# Mutating an antibody Fv against a TraR/DksA family regulator

Target, a TraR/DksA family transcriptional regulator from the Telluria group: MNGLETQQWETLQERLRQDYAGLLAQLADETLHTAALRRPLPHETQASPSDNASQRSFEAQQMEAAAHTLQQLQSVRHALTKFAEASYGLCESCGDHIGYSRLNARPDARLCIDCQTRAELHGRPQPA

Starting antibody Fv: VH: EVQLVESGGGLVQPGGSLRLSCAASGFSLSKYGMHWVRQAPGKGLEWVASISPGGSSTSYADSVKGRFTISADTSKNTAYLQMNSLRAEDTAVYYCARFAVRELPEGEEDRTYWGQGTLVTVSS VL: DIQMTQSPSSLSASVGDRVTITCRASQSILTFLAWYQQKPGKAPKLLIYSASTLESGVPSRFSGSRSGTDFTLTISSLQPEDFATYYCQQMLMLPLTFGQGTKVEIK

Co-folded model of the target and the binder:
């Protein structure tokens, strides 16, 4: 389907399912650590401004990691939704086949290599 | 407003043929896949066939493989189900549907739509 | 192929009752599950998608949840218009598969 043999289709879907499960576990771990760090600071109004700023900077770094994991999760989820529509493997810009070689390297690719290259040359890169 | 309207159902003898149509409005079949789902009288829902956006790929339930053909004419924004070698067990209401495929915030929520259904009766 | 085992096949309930319907997938479908309501002579109506997200215009008494491969549709306080047949559908892979349905009848 969409330029993929049945075994290729099934293998790519299984890889994406495993990636999704791994990213879910990673996100859960990152949010648990962030929640532990977000325990109320002892009397925040009593702590010095620099102590509070240092704690907020560390919390921002942890939230940034979780945001990155969430972005990856959303990309994998988007790819997974395409199997039920029979659209996995189609370029979202031109409708042509993305191709097994590209999908094997990047299962969540949305665009064929030509459309990806064009998008990167003419503006904001699309998520890979 | 998204609408799906099936037509072409009717009474047919076993071994006969029938073609169902699903006219889509409010979205393009070049951008969304289409599915046929059937329901025998008093029974549950059964997926029959799917066609990819733009019509390049198709998939079929084992029960209809080799007998049914799904197709799309993007210029008419219409999907079709050609049913050949019909059997009594093919008697059902046939729905076309577009299922939600995206959850990402892209400004528009991806939604599921069903047609009203068209009855196919296969009887001698 | 993914089998969806839905239970119960039917139930009798009174207006105001809490109703729970379950589906179990034969393998992981992540959160790719939809719940439908169907009344006689009508097309299925989407209630819940992505296991727990309520479709626009659906009353808040409907909710969905997931624990692993077990999915639950709950109607917190059954209303007269809720007497219908309910189906789950896995949305992860072809062939798309449905539960066999749960008929909710007036007691």
């Amino acid at each position: 389907m969409n330029g993929l043999e049945t075994q290729q289709w099934e293998t790519l879907q299984e890889r994406l399912r495993q990636d999704y499960a791994g990213l879910l576990a990673q996100l859960a771990d990152e949010t648990l650590h962030t929640a532990a760090l977000r325990r109320p600071l002892p009397h925040e109004t009593q702590a010095s401004p620099s102590d509070n700023a240092s704690q907020r900077s560390f919390e921002a770094q942890q939230m940034e990691a979780a945001a990155h994991t969430l972005q990856q999760l959303q990309s994998v989820r988007h790819a997974l939704t395409k199997f039920a529509e029979a659209s996995y493997g189609l370029c979202e810009s031109c409708g042509d086949h993305i191709g097994y070689s590209r999908l094997n390297a990047r299962p969540d690719a949305r665009l064929c290599i030509d459309c990806q290259t064009r998008a990167e040359l003419h503006g904001r890169p699309q998520p890979a | 407003e998204v609408q799906l309207v099936e037509s072409g159902g009717g009474l047919v003898q076993p071994g006969g043929s029938l073609r169902l149509s699903c006219a889509a409005s409010g979205f393009s079949l070049s951008k969304y896949g289409m599915h046929w789902v059937r329901q025998a009288p008093g029974k549950g829902l059964e997926w029959v066939a799917s066609i990819s956006p733009g019509g390049s790929s198709t998939s079929y339930a084992d029960s209809v493989k080799g007998r049914f053909t799904i197709s799309a004419d993007t210029s008419k924004n219409t999907a079709y189900l050609q049913m050949n070698s019909l059997r009594a067990e093919d008697t059902a209401v046939y729905y076309c549907a577009r299922f939600a495929v995206r959850e990402l915030p892209e400004g528009e929520e991806d939604r599921t739509y069903w047609g009203q259904g068209t009855l196919v009766t296969v009887s001698s | 192929d993914i089998q969806m085992t839905q239970s119960p096949s039917s139930l009798s309930a009174s207006v105001g009752d809490r109703v729970t319907i379950t589906c179990r997938a034969s393998q992981s479908i992540l959160t790719f599950l939809a719940w439908y309501q169907q009344k006689p002579g009508k097309a299925p109506k989407l209630l819940i998608y992505s296991a727990s997200t309520l479709e626009s215009g659906v009353p808040s008494r409907f909710s969905g949840s997931r624990s692993g491969t077990d999915f639950t549709l709950t109607i917190s306080s059954l209303q007269p218009e809720d007497f219908a047949t309910y189906y789950c559908q896995q949305m992860l892979m072809l062939p798309l598969t449905f539960g066999q349905g749960t008929k909710v009848e007036i007691k």

Numbering runs sequentially along each chain. Binder residues are labelled VH or VL, and unlabelled residues belong to the target.

The site spans helical segments bearing R17, Y20 and R77 to E85, along with loop residues N2, A86 and S87. Initially, VL lies against R17, Y20, L80 and A86, VH reaches N2, H78, E85 and S87, and both chains meet R77 and T81. All structures and binding effects described here are computed predictions, not measurements. Each round mutates the working design, the best one so far.

## 1. VH S56D

VH S56, in CDR-H2, grazes N2 and L90. The binder with S56D should bind far less avidly than the starting design, according to the prediction. No reliable pose emerges, perhaps because a charged carboxylate is costly to shelter beside hydrophobic L90.

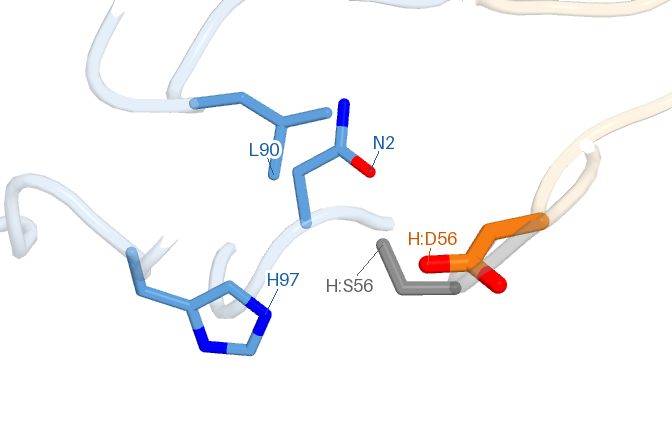
VH S56D near N2, L90 and H97, with the old side chain gray, the new one orange and target residues blue. In every panel, a dashed line is a polar contact in that particular model; a bond that most other predictions lack is treated as absent in the text.

## 2. VL L94V

VL L94, in CDR-L3, packs against A86. What L94V does is sharply reduce predicted binding. The complex cannot be placed with confidence. Valine is shorter and branches nearer the backbone, so it may fail to reach the target or may distort the loop.

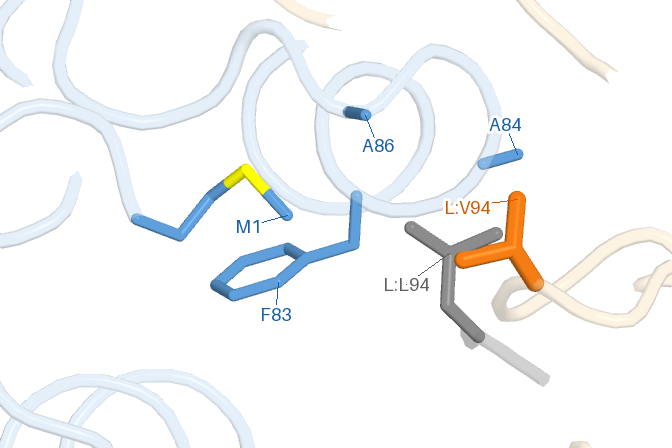
VL L94V with M1, F83, A84 and A86.

## 3. VL L30Y

VL L30, in CDR-L1, rests on Y20. Our model suggests that L30Y hinders recognition of the target. The tyrosine covers Y20, A21 and L24 and hydrogen-bonds to the R17 backbone, but VL S28 and VL L92 lose their hold on R17, and VL L94 leaves A86. Accommodating the new side chain may pull neighbouring contacts out of register.

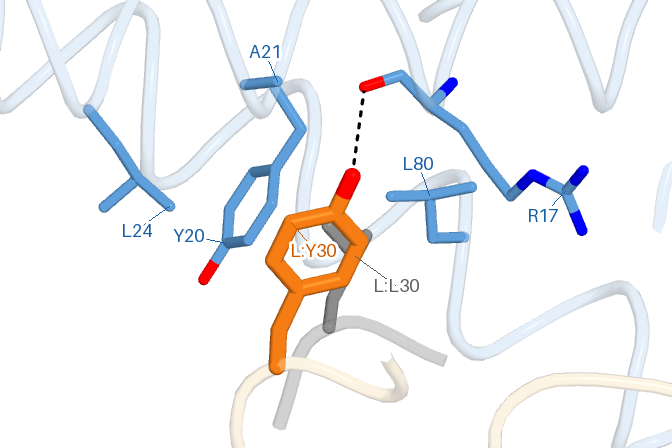
VL L30Y with R17, Y20, A21, L24 and L80.

## 4. VH S59H

VH S59, in CDR-H2, has no lasting target contact. With S59H, the binder is expected to bind less avidly than the working design. The histidine packs against M1 and A86, so the contacts alone do not explain the decline.

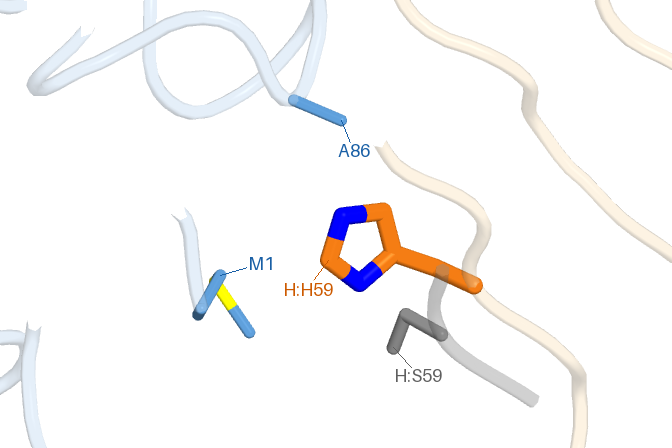
VH S59H with M1 and A86.

## 5. VL M91D

VL M91, in CDR-L3, only brushes A84. The computed effect of M91D is to reduce binding. The aspartate skims R77 and A84 without forming a salt bridge. VL T31 gains L24, while VL S28 loses its backbone hydrogen bond to R17. An unpaired charge probably suits this position poorly.

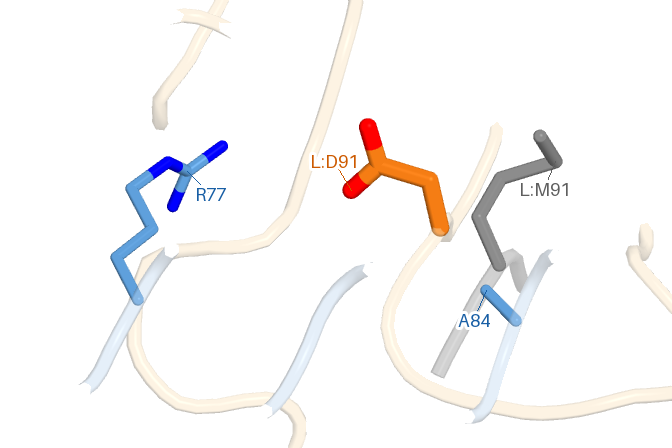
VL M91D with R77 and A84.

## 6. VH S52F

VH S52, in CDR-H2, lightly touches E85, A86 and L90. Our model suggests that S52F severely hinders recognition. It finds no convincing pose, plausibly because a phenyl ring cannot fit where serine sits against the target loop.

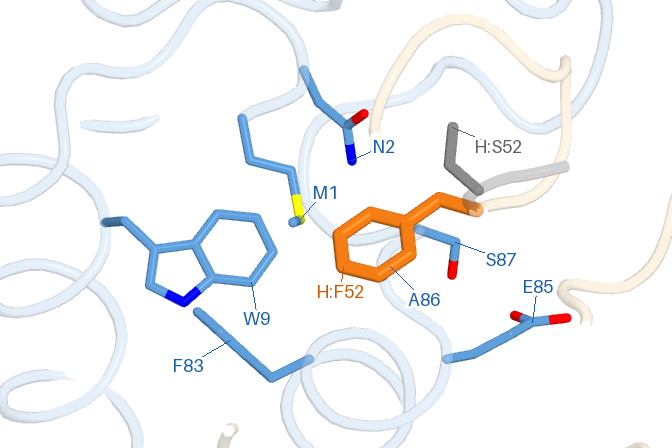
VH S52F laid onto the earlier design's pose, with nearby residues including E85, A86 and S87.

## 7. VH P53H

The adjacent VH P53 packs against S87. The P53H variant is predicted to bind far less avidly than the working design. Its placement is uncertain. Histidine adds bulk and removes proline's backbone constraint, and either change could upset the CDR-H2 turn.

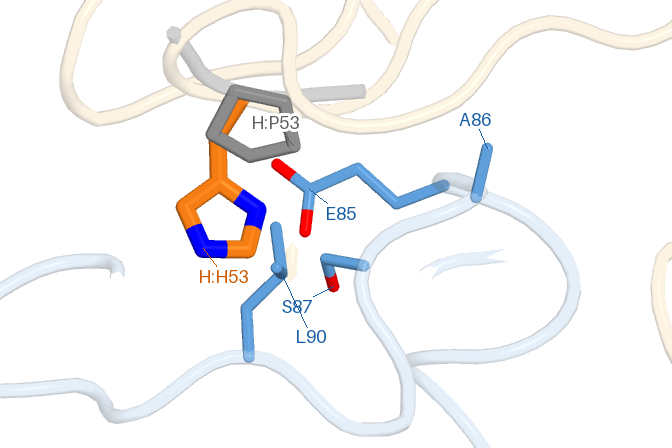
VH P53H laid onto the earlier design's pose, with E85, A86, S87 and L90.

## 8. VH L104F

VH L104, in CDR-H3, makes no consistent contact with the target. Essentially, L104F leaves predicted binding as it was. The ring just reaches Q74, and VH V101 loses its backbone hydrogen bond to T81. The position seems too peripheral to reward a larger hydrophobe, and leucine stays.

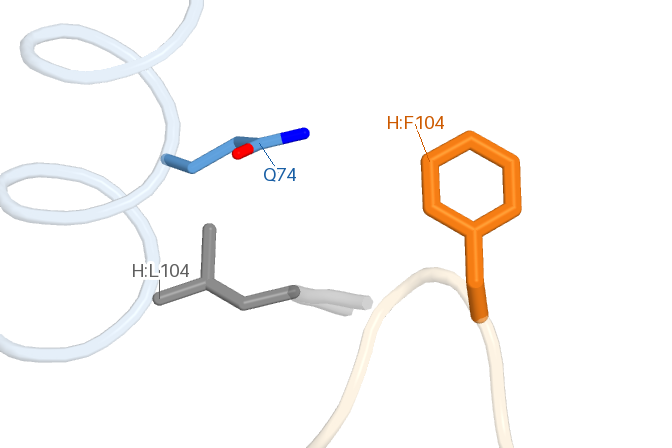
VH L104F near Q74, with the old binder laid onto the new pose.

## 9. VH S59G

This round returns to VH S59, which stands clear of the target. Modelling suggests that S59G hinders recognition. Glycine makes no steady contact either, and the VH V101 hydrogen bond to T81 disappears. Since histidine also fares worse, serine may help support the binder's own structure.

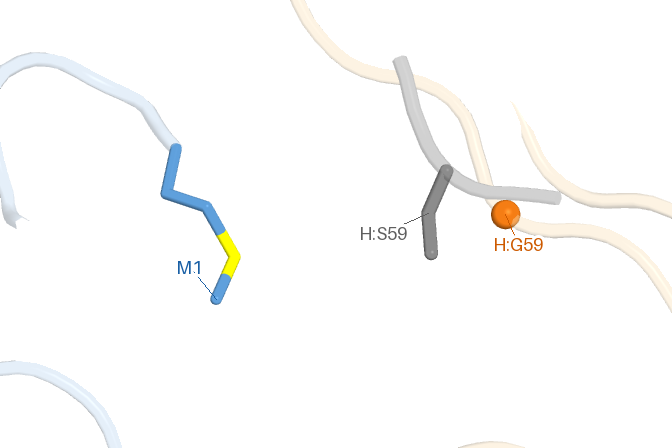
VH S59G near M1.

## 10. VL M91L

VL M91, at the margin of A84, now becomes leucine. The binder with M91L is predicted to bind more avidly, and it becomes the working design. Leucine also only brushes A84, so new contacts cannot explain the gain. Unlike aspartate, it preserves hydrophobicity, and being less flexible than methionine it may steady CDR-L3.

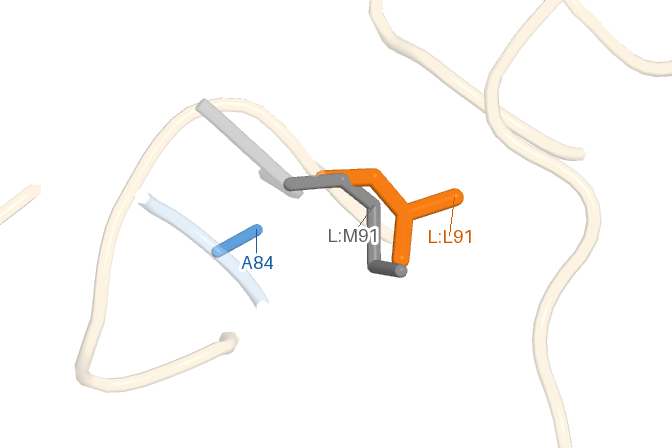
VL M91L with A84.

## 11. VH G33D

VH G33, in CDR-H1, lies in slight contact with E85, to which its backbone hydrogen-bonds in the starting design. What G33D does is greatly reduce computed binding. No dependable pose remains. Aspartate probably crowds a close approach while setting one negative charge against another.

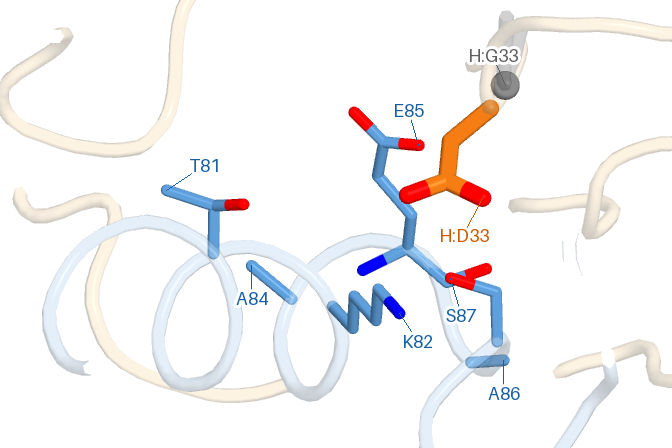
VH G33D laid onto the earlier design's pose, with nearby residues including T81, K82 and E85.

## 12. VH S52G

In the working design, VH S52 packs against S87. Our model suggests that S52G hinders recognition. Glycine merely grazes E85 and A86, although VL M93 picks up Q13. Taken with the phenylalanine result, this implies a space that a small side chain fills best.

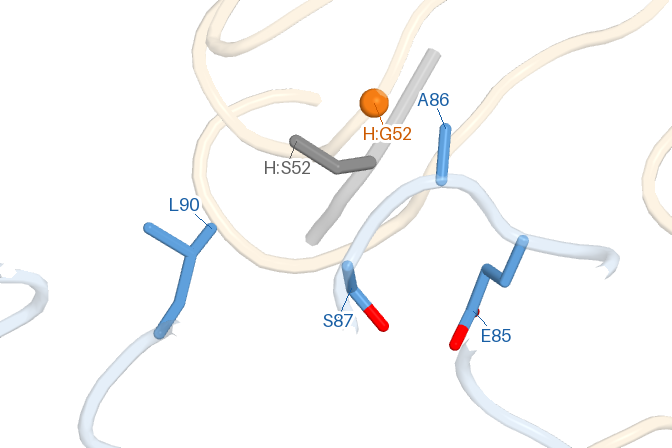
VH S52G with E85, A86, S87 and L90.

## 13. VL L30F

VL L30 now rests on both R17 and Y20. With L30F, the binder is expected to bind more avidly, and the mutation is carried forward. The ring spreads over R17, Y20, A21 and L24. VL Q27 gains a hydrogen bond to R17 and VL M93 packs against Q13 and R17, while VH S52 loses S87. This largely nonpolar patch appears to welcome an aromatic ring, and tyrosine's hydroxyl is the likely liability in round 3.

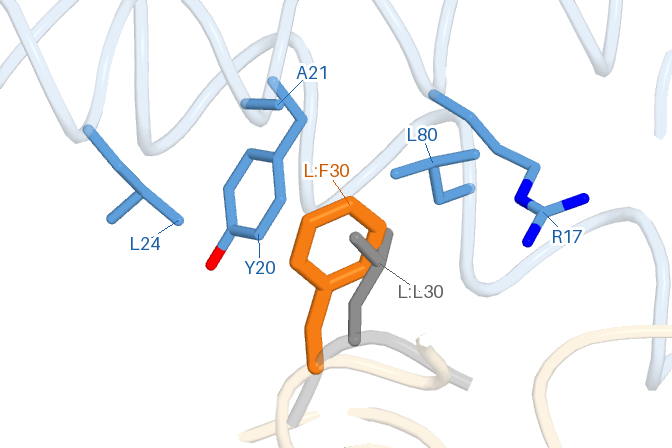
VL L30F with R17, Y20, A21, L24 and L80.

## 14. VH V101A

VH V101, in CDR-H3, packs against T81 and E85. In effect, V101A leaves modelled binding about where it was. Alanine keeps E85 but gives up T81, while VH E103 gains packing against R77. These changes may offset each other, and valine is retained.

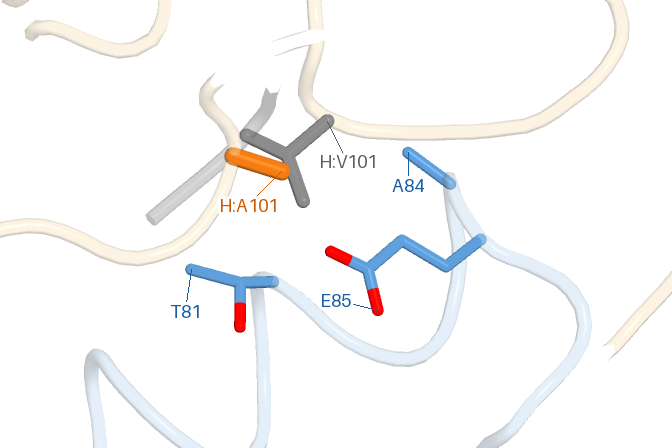
VH V101A with T81, A84 and E85.

## 15. VH A100S

VH A100, also in CDR-H3, has no persistent target contact. Our model suggests that A100S enhances recognition, so it joins the working design. Serine stays off the target too, but VH V101 gains a backbone hydrogen bond to R77, VH E103 packs against R77, and VH D110 no longer lies near the like-charged E85. VH S57 loses M1, and VL S50 loses its hydrogen bond to R77. The benefit is probably indirect, arising from a resettled loop.

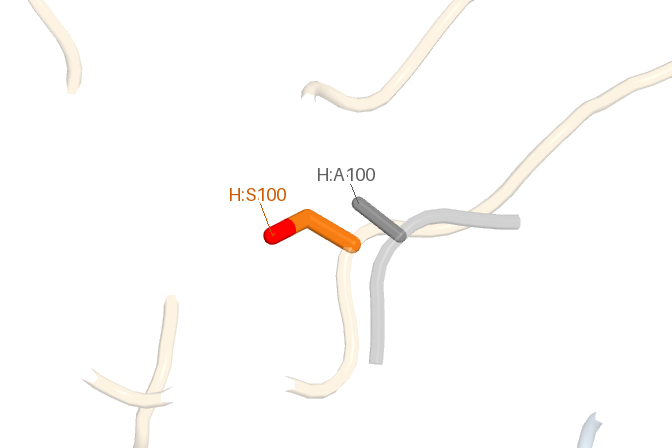
VH A100S, with no target residue close enough to be drawn.

## 16. VL L94Y

VL L94 by now packs against A84 and A86. The L94Y variant is predicted to bind less avidly than the working design. Tyrosine packs against W9 and A84 and hydrogen-bonds to the F83 and A84 backbone. CDR-H2 gains contacts with M1, N2 and L90, but the packing on A86 is lost, as is that of VL L92 on L80. With valine also disfavoured, leucine's size and shape seem to matter more than added contacts.

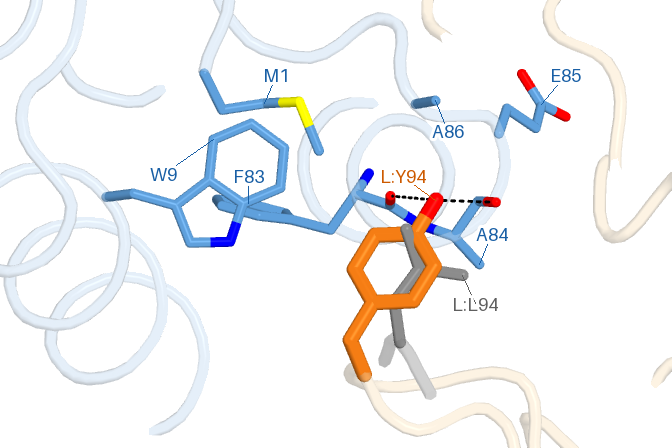
VL L94Y with nearby residues including W9, F83, A84 and A86.

## 17. VL F32Q

VL F32, in CDR-L1, lies across R77, L80 and T81. The computed effect of F32Q is a steep reduction in binding. No trustworthy pose is found. A flexible, polar glutamine probably cannot replace a flat hydrophobic face against this helix.

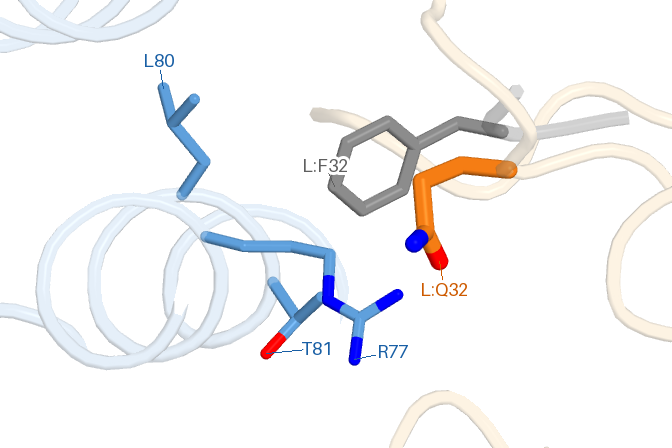
VL F32Q with R77, L80 and T81.

## The final design and what the target favours

The best design combines VL M91L, VL L30F and VH A100S, and its predicted binding is far better than that of the starting Fv.

Final sequence: VH: EVQLVESGGGLVQPGGSLRLSCAASGFSLSKYGMHWVRQAPGKGLEWVASISPGGSSTSYADSVKGRFTISADTSKNTAYLQMNSLRAEDTAVYYCARFSVRELPEGEEDRTYWGQGTLVTVSS VL: DIQMTQSPSSLSASVGDRVTITCRASQSIFTFLAWYQQKPGKAPKLLIYSASTLESGVPSRFSGSRSGTDFTLTISSLQPEDFATYYCQQLLMLPLTFGQGTKVEIK

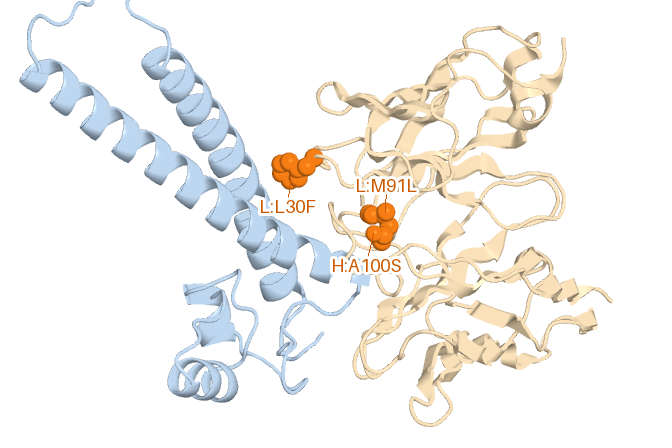
The final complex, with the target pale blue, the binder pale orange and side chains that differ from the start as orange spheres.

The predictions favour hydrophobic VL side chains against the target helices: phenylalanine at VL 30 over R17, Y20, A21 and L24, phenylalanine at VL 32 over R77, L80 and T81, and leucine at VL 94 against A84 and A86. Polar contacts surround this packing. R17 hydrogen-bonds to VL Q27 and VL S28, while R77 forms a salt bridge with VH E103 and hydrogen-bonds to VL T31 and the VH V101 backbone.

Near E85 to S87, the predictions favour compact residues, namely VH G33, VH S52 and VH P53. With little or no direct contact, leucine is preferred at VL 91 and serine at VH 59 and VH 100, whereas VH 101 and VH 104 tolerate the substitutions tried. The changes to avoid are aspartate at VH 33, VH 56 or VL 91, bulk at VH 52 or VH 53, glycine in place of the tested serines, valine at VL 94, glutamine at VL 32, and tyrosine at VL 30 or VL 94, where new hydrogen bonds come at the expense of existing packing.